Nanobody mutations against a DUF960 domain-containing protein

The target is a DUF960 domain-containing protein from Eubacteriales: MKKIERYMTRGIQADVPMEIQLFLWELQTGIRKSNKEIDYLQVYDLIIEEGQQKIRHTSEEPEYEKEYVIQVEEPMTAKIYIIEDDYGDKLVETMLLAEEY

The starting nanobody, numbered sequentially along its chain, is: QVQLVESGGGLVQAGDSLRLACAASGISVSSYAIGWFRQAPGKEREYIARIHSKIDLAYYADSVKGRYTISRDNAKNTAYLQMNSLKPEDTANYYCAAGPRRRHGPGEEAYDYWGQGTQVTVSS

The two are predicted to dock like this:
């Protein structure tokens, strides 16, 4: 089983509240546990609806789409990626703002 | 059955441009992730570019970002690597590789098919 290392960019650290960061990592962990292989590109669209945080999680292969509505102290609007890089001996997952890609 | 054939390499001077082509048979370039690697003498193979199969998104290594552009022509079943502002350190054997669309990264085992390589030599 390959080791997985997780990193976040400066943009995520500066702009994304910790509650949201942790929720996205939980979603990433969940889809990986539910699937033998997942798409390297996981897309999280964050929008504010009626004071709540809506998150739309999508990927292409396998095709996946699920929406979540959660209550957080600081709802925000963003497009966030978690990108997997396969180094052969390890996998690296990086959370970043789409604008940083 | 599956073949990837690189072409377009050659000897050029620093500052010149080259366009590499990766002609595929036995698979459709639109159905695979197509990536480019290069290997300089005495060094390990370096993952330098990859085109996303369905969206207008491409990966480039920092060493080539801003100078190289990956593209594909589905009608010709061919992927291209446009290399601009070439430097002597770009001298390498360049390989195209094809793998499942869901995979990304420098690990070579993520790619099922490889070309034979085309040599690019950049003199100062």
């Amino acid at each position: 089983m390959k080791k997985i290392e997780r990193y976040m960019t400066r943009g995520i650290q500066a702009d994304v509240p910790m509650e949201i960061q942790l929720f996205l990592w939980e979603l990433q962990t969940g889809i990986r546990k539910s699937n033998k292989e997942i798409d390297y590109l996981q897309v999280y669209d964050l929008i504010i609806e009626e004071g709540q945080q809506k998150i739309r999680h999508t990927s292409e292969e396998p095709e996946y789409e699920k929406e979540y509505v959660i209550q957080v102290e600081e709802p925000m609007t963003a497009k966030i990626y978690i990108i997997e890089d396969d180094y052969g001996d390890k996998l690296v997952e990086t959370m970043l703002l789409a604008e940083e890609y | 059955q599956v073949q990837l054939v690189e072409s377009g390499g050659g000897l050029v001077q620093a500052g010149d441009s080259l366009r590499l082509a990766c002609a595929a048979s036995g698979i459709s370039v639109s159905s695979y992730a197509i990536g480019w690697f290069r290997q300089a003498p005495g060094k390990e193979r370096e993952y330098i570019a990859r085109i996303h199969s369905k969206i207008d998104l491409a990966y480039y290594a920092d060493s080539v970002k801003g100078r190289y552009t990956i593209s594909r022509d589905n009608a010709k079943n061919t992927a291209y690597l446009q290399m601009n502002s070439l430097k002597p350190e770009d001298t390498a054997n360049y390989y195209c590789a094809a793998g499942p669309r869901r995979r990304h990264g420098p690990g070579e085992e993520a790619y099922d098919y490889w070309g034979q390589g085309t040599q690019v030599t950049v003199s100062s």

All structures here are predicted, and each effect reflects a computed score for the interface, not a measurement.

The first mutant is R102G+A110L, in CDR3. Arg102 lies against the target's Glu37, Ile38 and Asp39, forms a salt bridge with Glu37 and makes a backbone hydrogen bond with Tyr40, while Ala110 grazes the target's Asp86. The mutant ranks better than the start and becomes the current lead. Gly102 keeps only the backbone bond, Leu110 rests on Asp86, and the binder's Arg103 gains a salt bridge to the target's Glu84. The side chain at 102 seems dispensable, though either mutation could account for the gain.

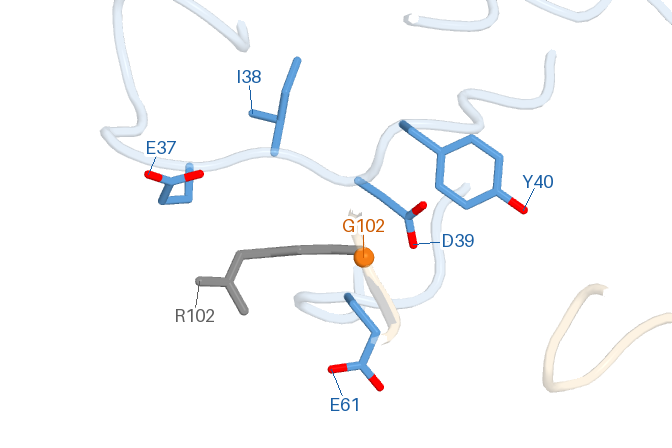
R102G near the target's Glu37 to Tyr40, with the old side chain gray, the new one orange and target residues blue. Only one of the repeated predictions is pictured each time, with dashes for its possible hydrogen bonds; some don't hold up in repeat predictions, and the text doesn't count them.

L57T+P106N replaces Leu57 in CDR2, which contacts the target's Tyr81 and Tyr101, and Pro106 in CDR3, which sits on its Tyr87. The modelled interaction gets much weaker, and no reliable pose emerges. Both mutations put polar groups against aromatic rings, possibly sacrificing hydrophobic contact.

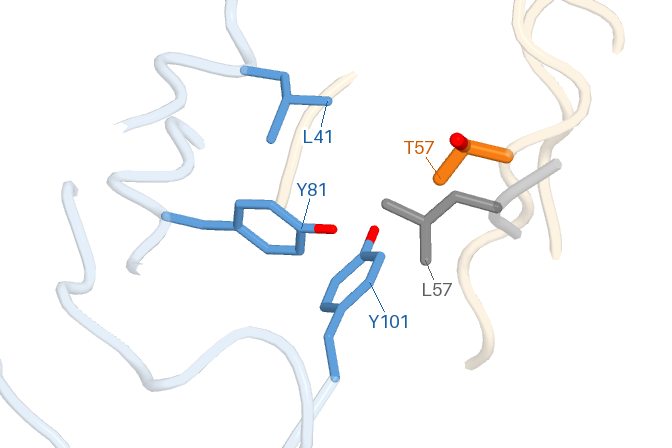
L57T, overlaid on the earlier pose, near the target's Leu41, Tyr81 and Tyr101.

R50F changes a CDR2 arginine that lies against the target's Tyr40 and hydrogen-bonds to it. This mutant is far inferior by the score, and its placement is uncertain. Phenylalanine lacks both the hydrogen-bond donors and the positive charge that probably suit this acidic surface.

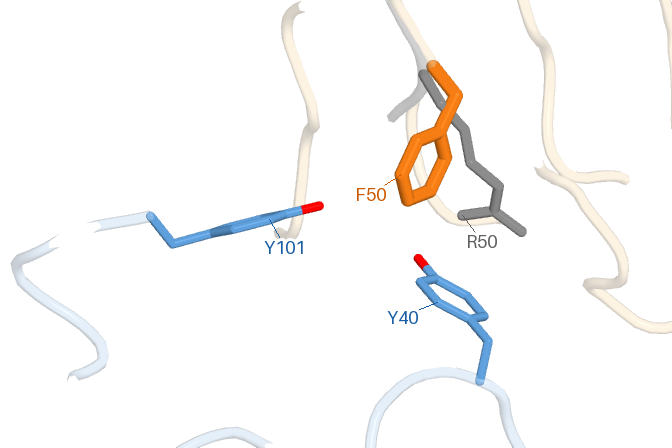
R50F, overlaid on the earlier pose, near the target's Tyr40 and Tyr101.

In H52Y+I55Y, the outgoing His52 hydrogen-bonds to the target's Tyr40 and contacts both it and Leu41, while Ile55 only brushes the target's Leu41 and Glu60. The pair ranks far worse, with no dependable pose. Two large rings close together may crowd CDR2, but neither can be blamed individually.

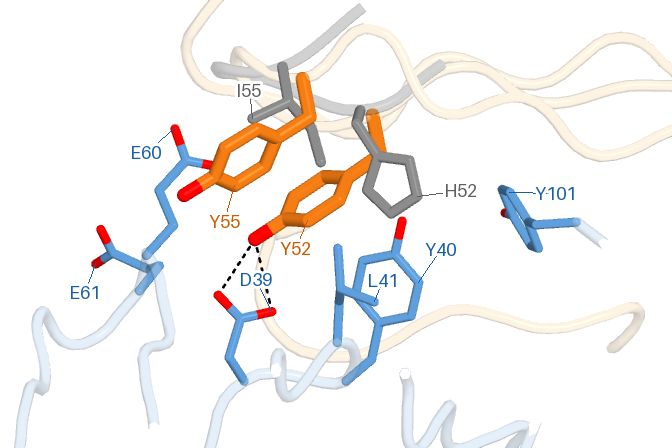
H52Y+I55Y near the target's Tyr40, Leu41 and Glu60.

A58E alters a CDR2 alanine in marginal contact with the target's Tyr101. The modelled interaction weakens sharply, and the binder cannot be placed with confidence. So faint a contact explains little, although added negative charge may be unwelcome on an acidic target.

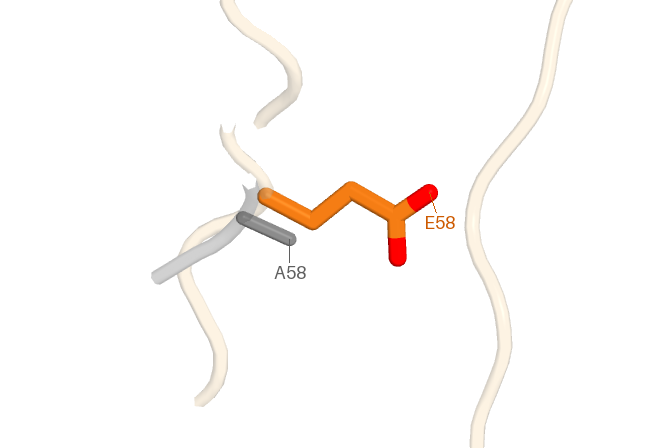
A58E, with no target residue close enough to be drawn.

L57F+G102Y puts rings in place of Leu57, which meets the target's Tyr81 and Tyr101, and Gly102, whose backbone bonds to its Tyr40. It ranks far below the current lead and yields no trustworthy pose. Position 102 previously held arginine, so size alone there is an unlikely explanation.

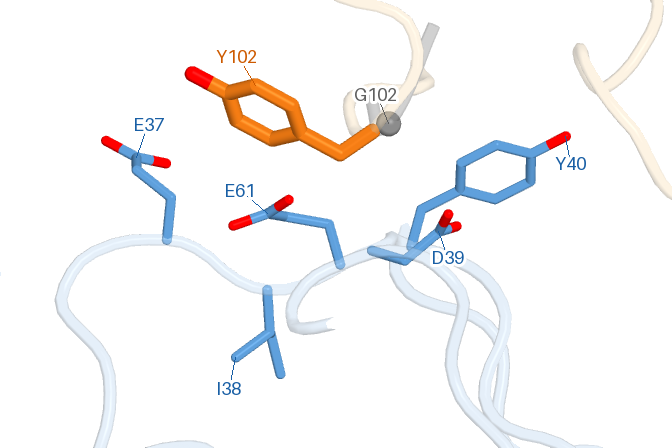
G102Y near the target's Glu37 to Tyr40 and Glu61.

S53G+L57I changes two CDR2 residues: Ser53, hydrogen-bonded to the target's Glu60, and Leu57, against its Tyr81 and Tyr101. The result is inferior by the score, and the pose is uncertain. Glycine removes a hydroxyl and loosens the loop, while isoleucine branches closer to the backbone; either might disturb the fit.

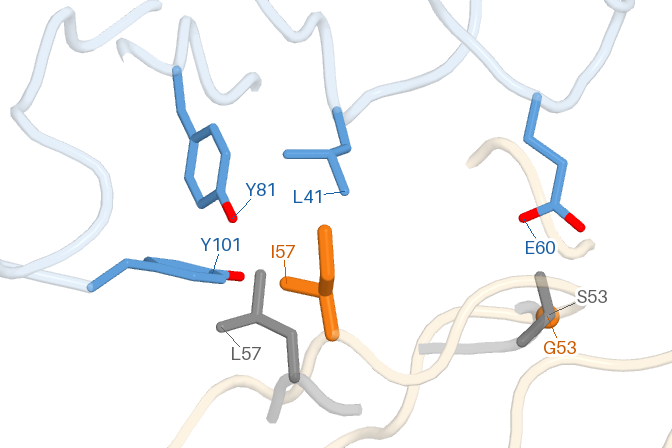
S53G+L57I near the target's Leu41, Glu60, Tyr81 and Tyr101.

R101K+G105L acts on CDR3, where Arg101 rests on the target's Glu61 and forms a salt bridge with it, and Gly105 skims its Asp85 and Asp86. The mutant ranks far worse, without a credible pose. Lysine keeps the charge but offers fewer hydrogen bonds, and leucine may not fit where glycine does.

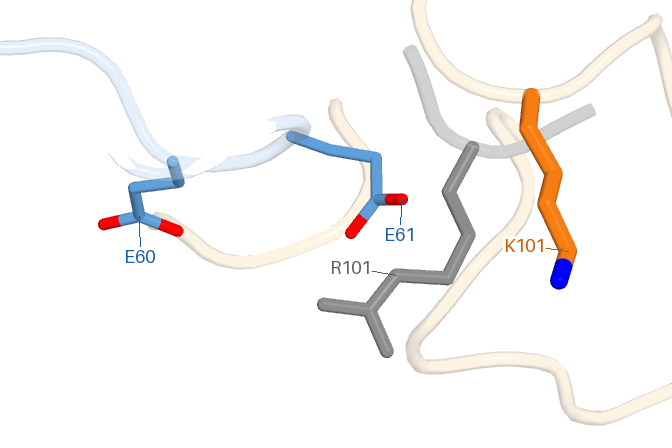
R101K near the target's Glu60 and Glu61.

H52T+K54R replaces His52, which engages the target's Tyr40 and Leu41, and Lys54, which lies on its Glu60 and pairs with its Glu63. The modelled interaction gets stronger, making this the current lead. The pose shifts: Thr52 and Arg54 both contact Tyr40, and Arg54 forms salt bridges with the target's Asp39 and Glu60. The binder's Arg50 leaves Tyr40 for a salt bridge with Asp85, Ser53 gains a backbone hydrogen bond to Tyr40, Ile55 settles onto Leu41, and Arg103 loses Glu84. Arginine's ability to span two carboxylates plausibly helps, though the mutations are not tested separately.

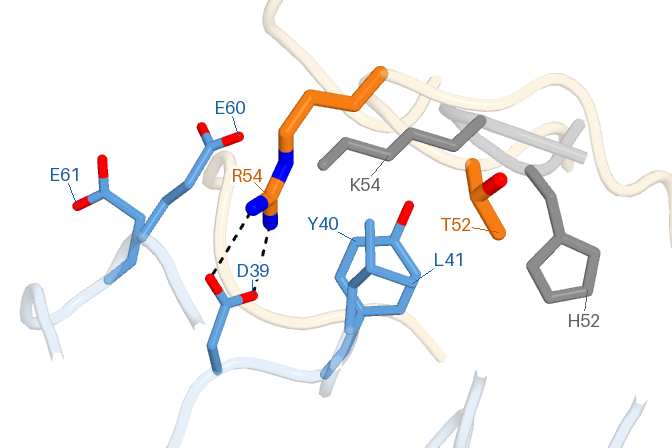
H52T+K54R near the target's Asp39, Tyr40 and Glu60, with the old binder overlaid on the new pose.

T52S+I55L trims Thr52, which touches the target's Tyr40, and reshapes Ile55, now against its Leu41 and Tyr81. By the score, this mutant is far inferior. Those contacts persist, Leu55 also reaches the target's Tyr101, and Arg54 settles against its Glu60, but Ser53 loses its backbone bond to Tyr40. That bond may matter more than the extra packing.

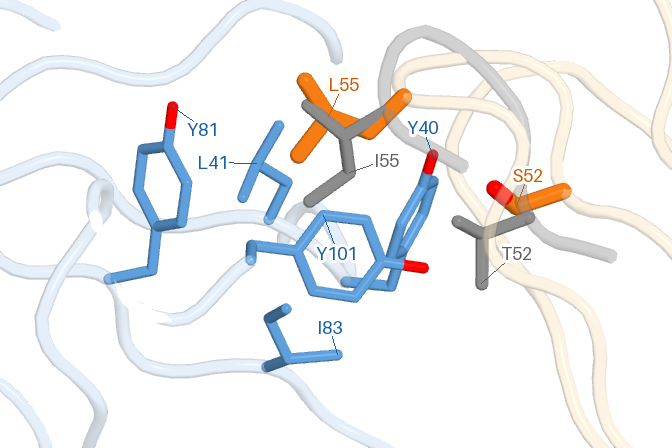
T52S+I55L near the target's Tyr40, Leu41, Tyr81 and Tyr101.

I55F+R101K changes Ile55, on the target's Leu41 and Tyr81, and Arg101, which now bridges its Glu60 and Glu61. The modelled interaction becomes much weaker. Phe55 trades Tyr81 for the target's Tyr101, and Lys101 touches Glu61 but forms neither salt bridge. Ser53 again loses its bond, and Leu57 leaves the target's Ile83. New bonds from Arg54 to the target's Tyr40 and from Arg103 to its Glu37 apparently cannot compensate.

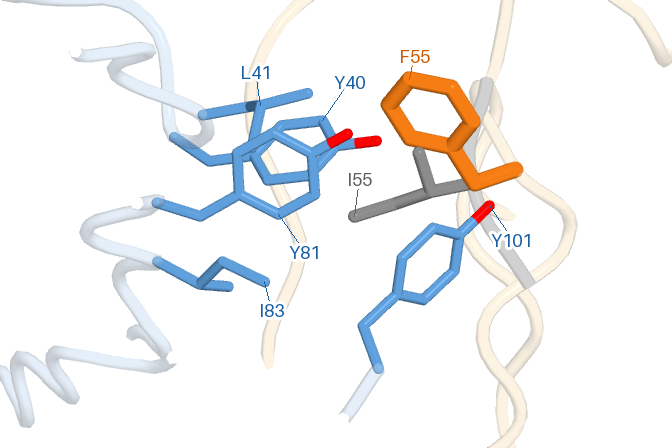
I55F near the target's Leu41, Tyr81 and Tyr101.

G102N+H104Y alters Gly102, backbone-bonded to the target's Tyr40, and His104. This CDR3 histidine contacts the target's Tyr40, Ile83 and Asp85, and hydrogen-bonds to Asp85 and to the backbone at Glu84 and Asp86. The mutant ranks far worse and has no reliable pose. Tyrosine may be too long for that network, though Asn102 could also be responsible.

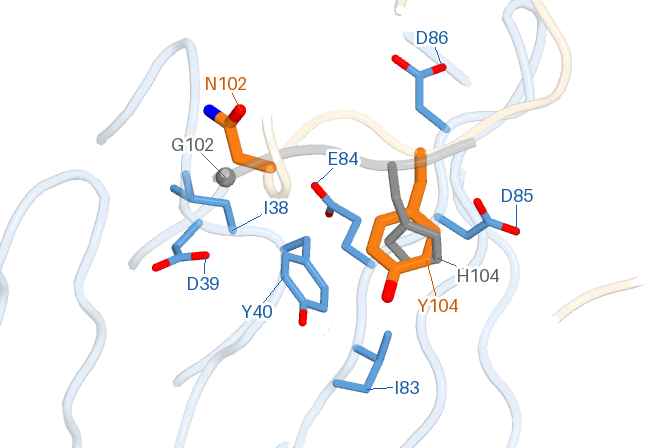
G102N+H104Y, overlaid on the earlier pose, near the target's Tyr40 and Ile83 to Asp86.

R54I+G102M replaces Arg54, which pairs with the target's Asp39 and Glu60 and lies on its Tyr40, along with Gly102, backbone-bonded to that tyrosine. The result is far inferior by the score, its placement unresolved. Isoleucine cannot form salt bridges, a likely cost whatever methionine does.

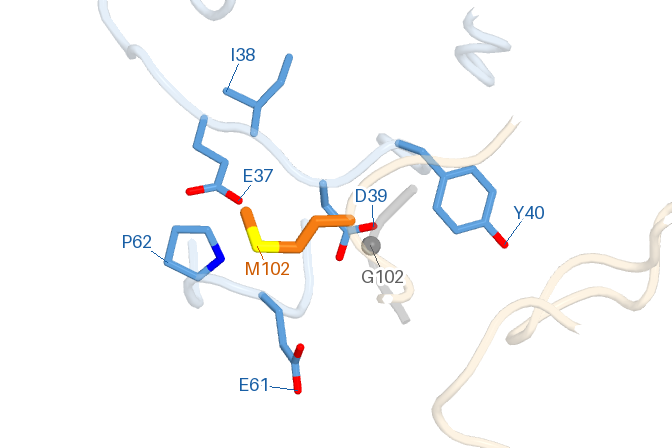
G102M near the target's Glu37 to Tyr40, Glu61 and Pro62.

R50N+T52V removes the arginine paired with the target's Asp85 and the hydroxyl of Thr52, beside its Tyr40. The modelled interaction is much weaker, and no convincing pose is found. Losing the charge is a plausible cause, as with R50F, but valine may contribute.

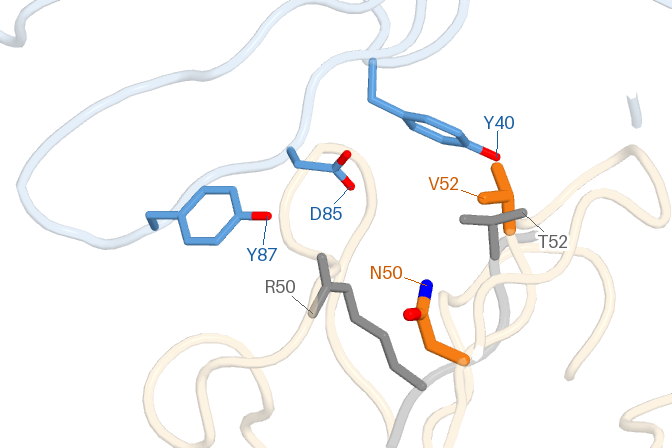
R50N+T52V near the target's Tyr40, Asp85 and Tyr87.

T52Y+L57Y enlarges Thr52, on the target's Tyr40, and Leu57, now on its Ile83 and Tyr101. It ranks about level with the current lead, which is retained. Tyr52 adds contacts with the target's Ile83 and Asp85, including a hydrogen bond to Asp85, and Tyr57 reaches its Leu96. Meanwhile, His104 loses its hold on Asp85 and the target's Glu84 backbone. Gains and losses seem to cancel, and both positions can evidently accommodate a ring in this pose.

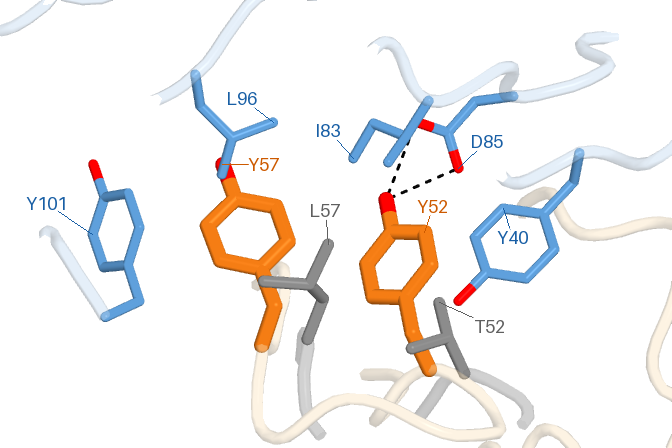
T52Y+L57Y near the target's Tyr40, Ile83, Asp85, Leu96 and Tyr101.

R54E reverses the charge of the residue that bridges the target's Asp39 and Glu60 and contacts its Tyr40. The mutant ranks far worse, with an uncertain pose. A carboxylate between two others would be repelled, which suggests that positive charge here is central.

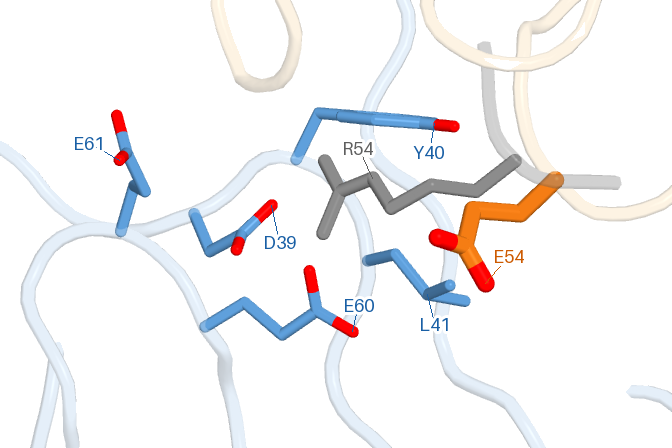
R54E near the target's Asp39, Tyr40 and Glu60.

I55P substitutes the isoleucine resting on the target's Leu41 and Tyr81. The modelled interaction weakens greatly. Pro55 keeps both contacts and adds the target's Ile83, and Arg54 gains a backbone bond to its Tyr40 and packing against Glu60. However, Thr52 loses its contact with Tyr40, Ser53 its bond there, and Leu57 its contact with Ile83. The Ser53 bond also vanishes in the Leu55 and Phe55 mutants, so isoleucine may hold CDR2 in the shape that bond requires.

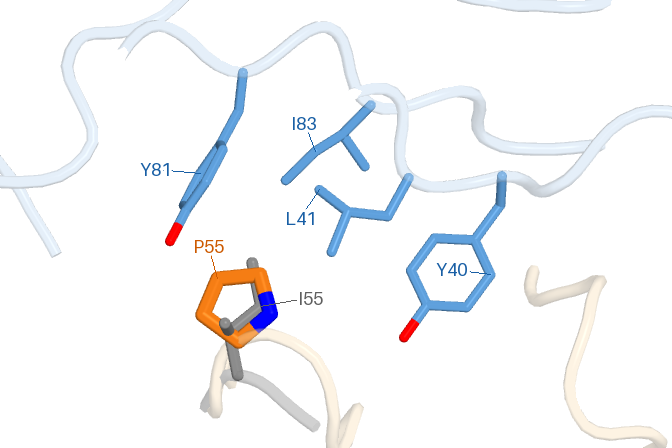
I55P near the target's Tyr40, Leu41, Tyr81 and Ile83.

G105L, this time alone, adds a side chain where the binder passes lightly over the target's Asp85 and Asp86. It is far inferior by the score and gives no dependable pose. Glycine probably allows a close approach or a backbone turn that leucine cannot.

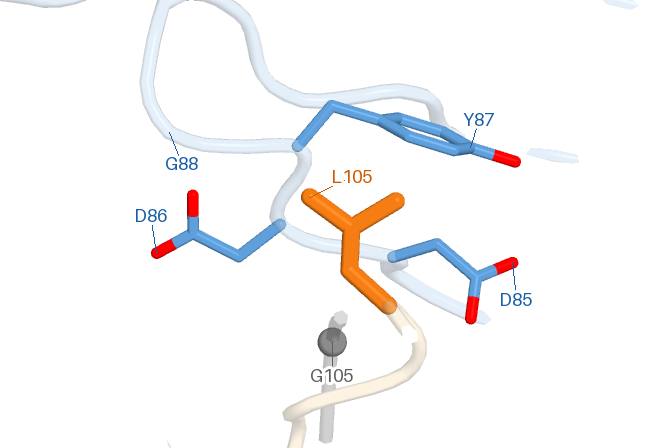
G105L near the target's Asp85 to Gly88.

H104N shrinks the histidine that contacts the target's Tyr40 and Ile83 and hydrogen-bonds along its Glu84 to Asp86. The mutant is superior by the score and becomes the current lead. Asn104 keeps the Tyr40 contact and the bonds to the Glu84 and Asp86 backbone, while giving up Ile83 and Asp85. A compact amide may fit this strand more easily, though the contacts alone do not explain the gain.

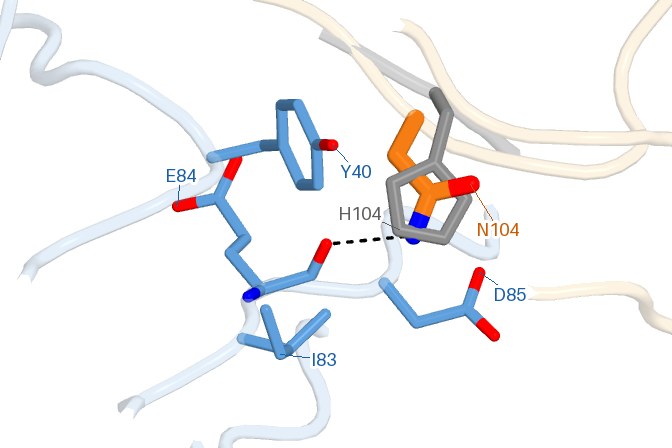
H104N near the target's Tyr40, Ile83, Glu84 and Asp85.

The best design carries H52T+K54R+R102G+H104N+A110L and ranks far better than the start, with a confidently predicted interface: QVQLVESGGGLVQAGDSLRLACAASGISVSSYAIGWFRQAPGKEREYIARITSRIDLAYYADSVKGRYTISRDNAKNTAYLQMNSLKPEDTANYYCAAGPRGRNGPGEELYDYWGQGTQVTVSS

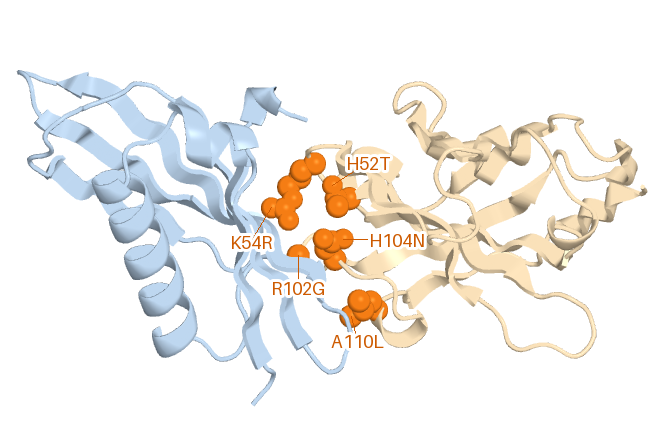
The final complex, with the target pale blue, the binder pale orange and side chains that differ from the start as orange spheres.

The predictions favor a binder that surrounds the target's Tyr40 and meets the nearby acids with arginines. In the final model, Arg54 pairs with the target's Asp39 and Glu60, Arg101 with Glu60 and Glu61, Arg50 with Asp85, and Arg103 with Asp86. Tyr40 is held by hydrogen bonds from the binder's Thr52, Ser53 and Gly102, while a small polar Asn104 bonds to the target's strand backbone. Hydrophobic side chains complete the interface: Ile55 on the target's Leu41 and Tyr81, Leu57 on its Ile83 and Tyr101, and Pro106 on its Tyr87.

The clearest things to avoid, each tested alone, are acid at binder positions 54 or 58, phenylalanine at 50, proline at 55 and leucine in place of Gly105. Paired mutations also argue, less firmly, for keeping Arg101, Gly102 and Ile55. Positions 52 and 57 tolerate tyrosines together without benefit, and extra contacts are not predicted to pay when they displace existing hydrogen bonds.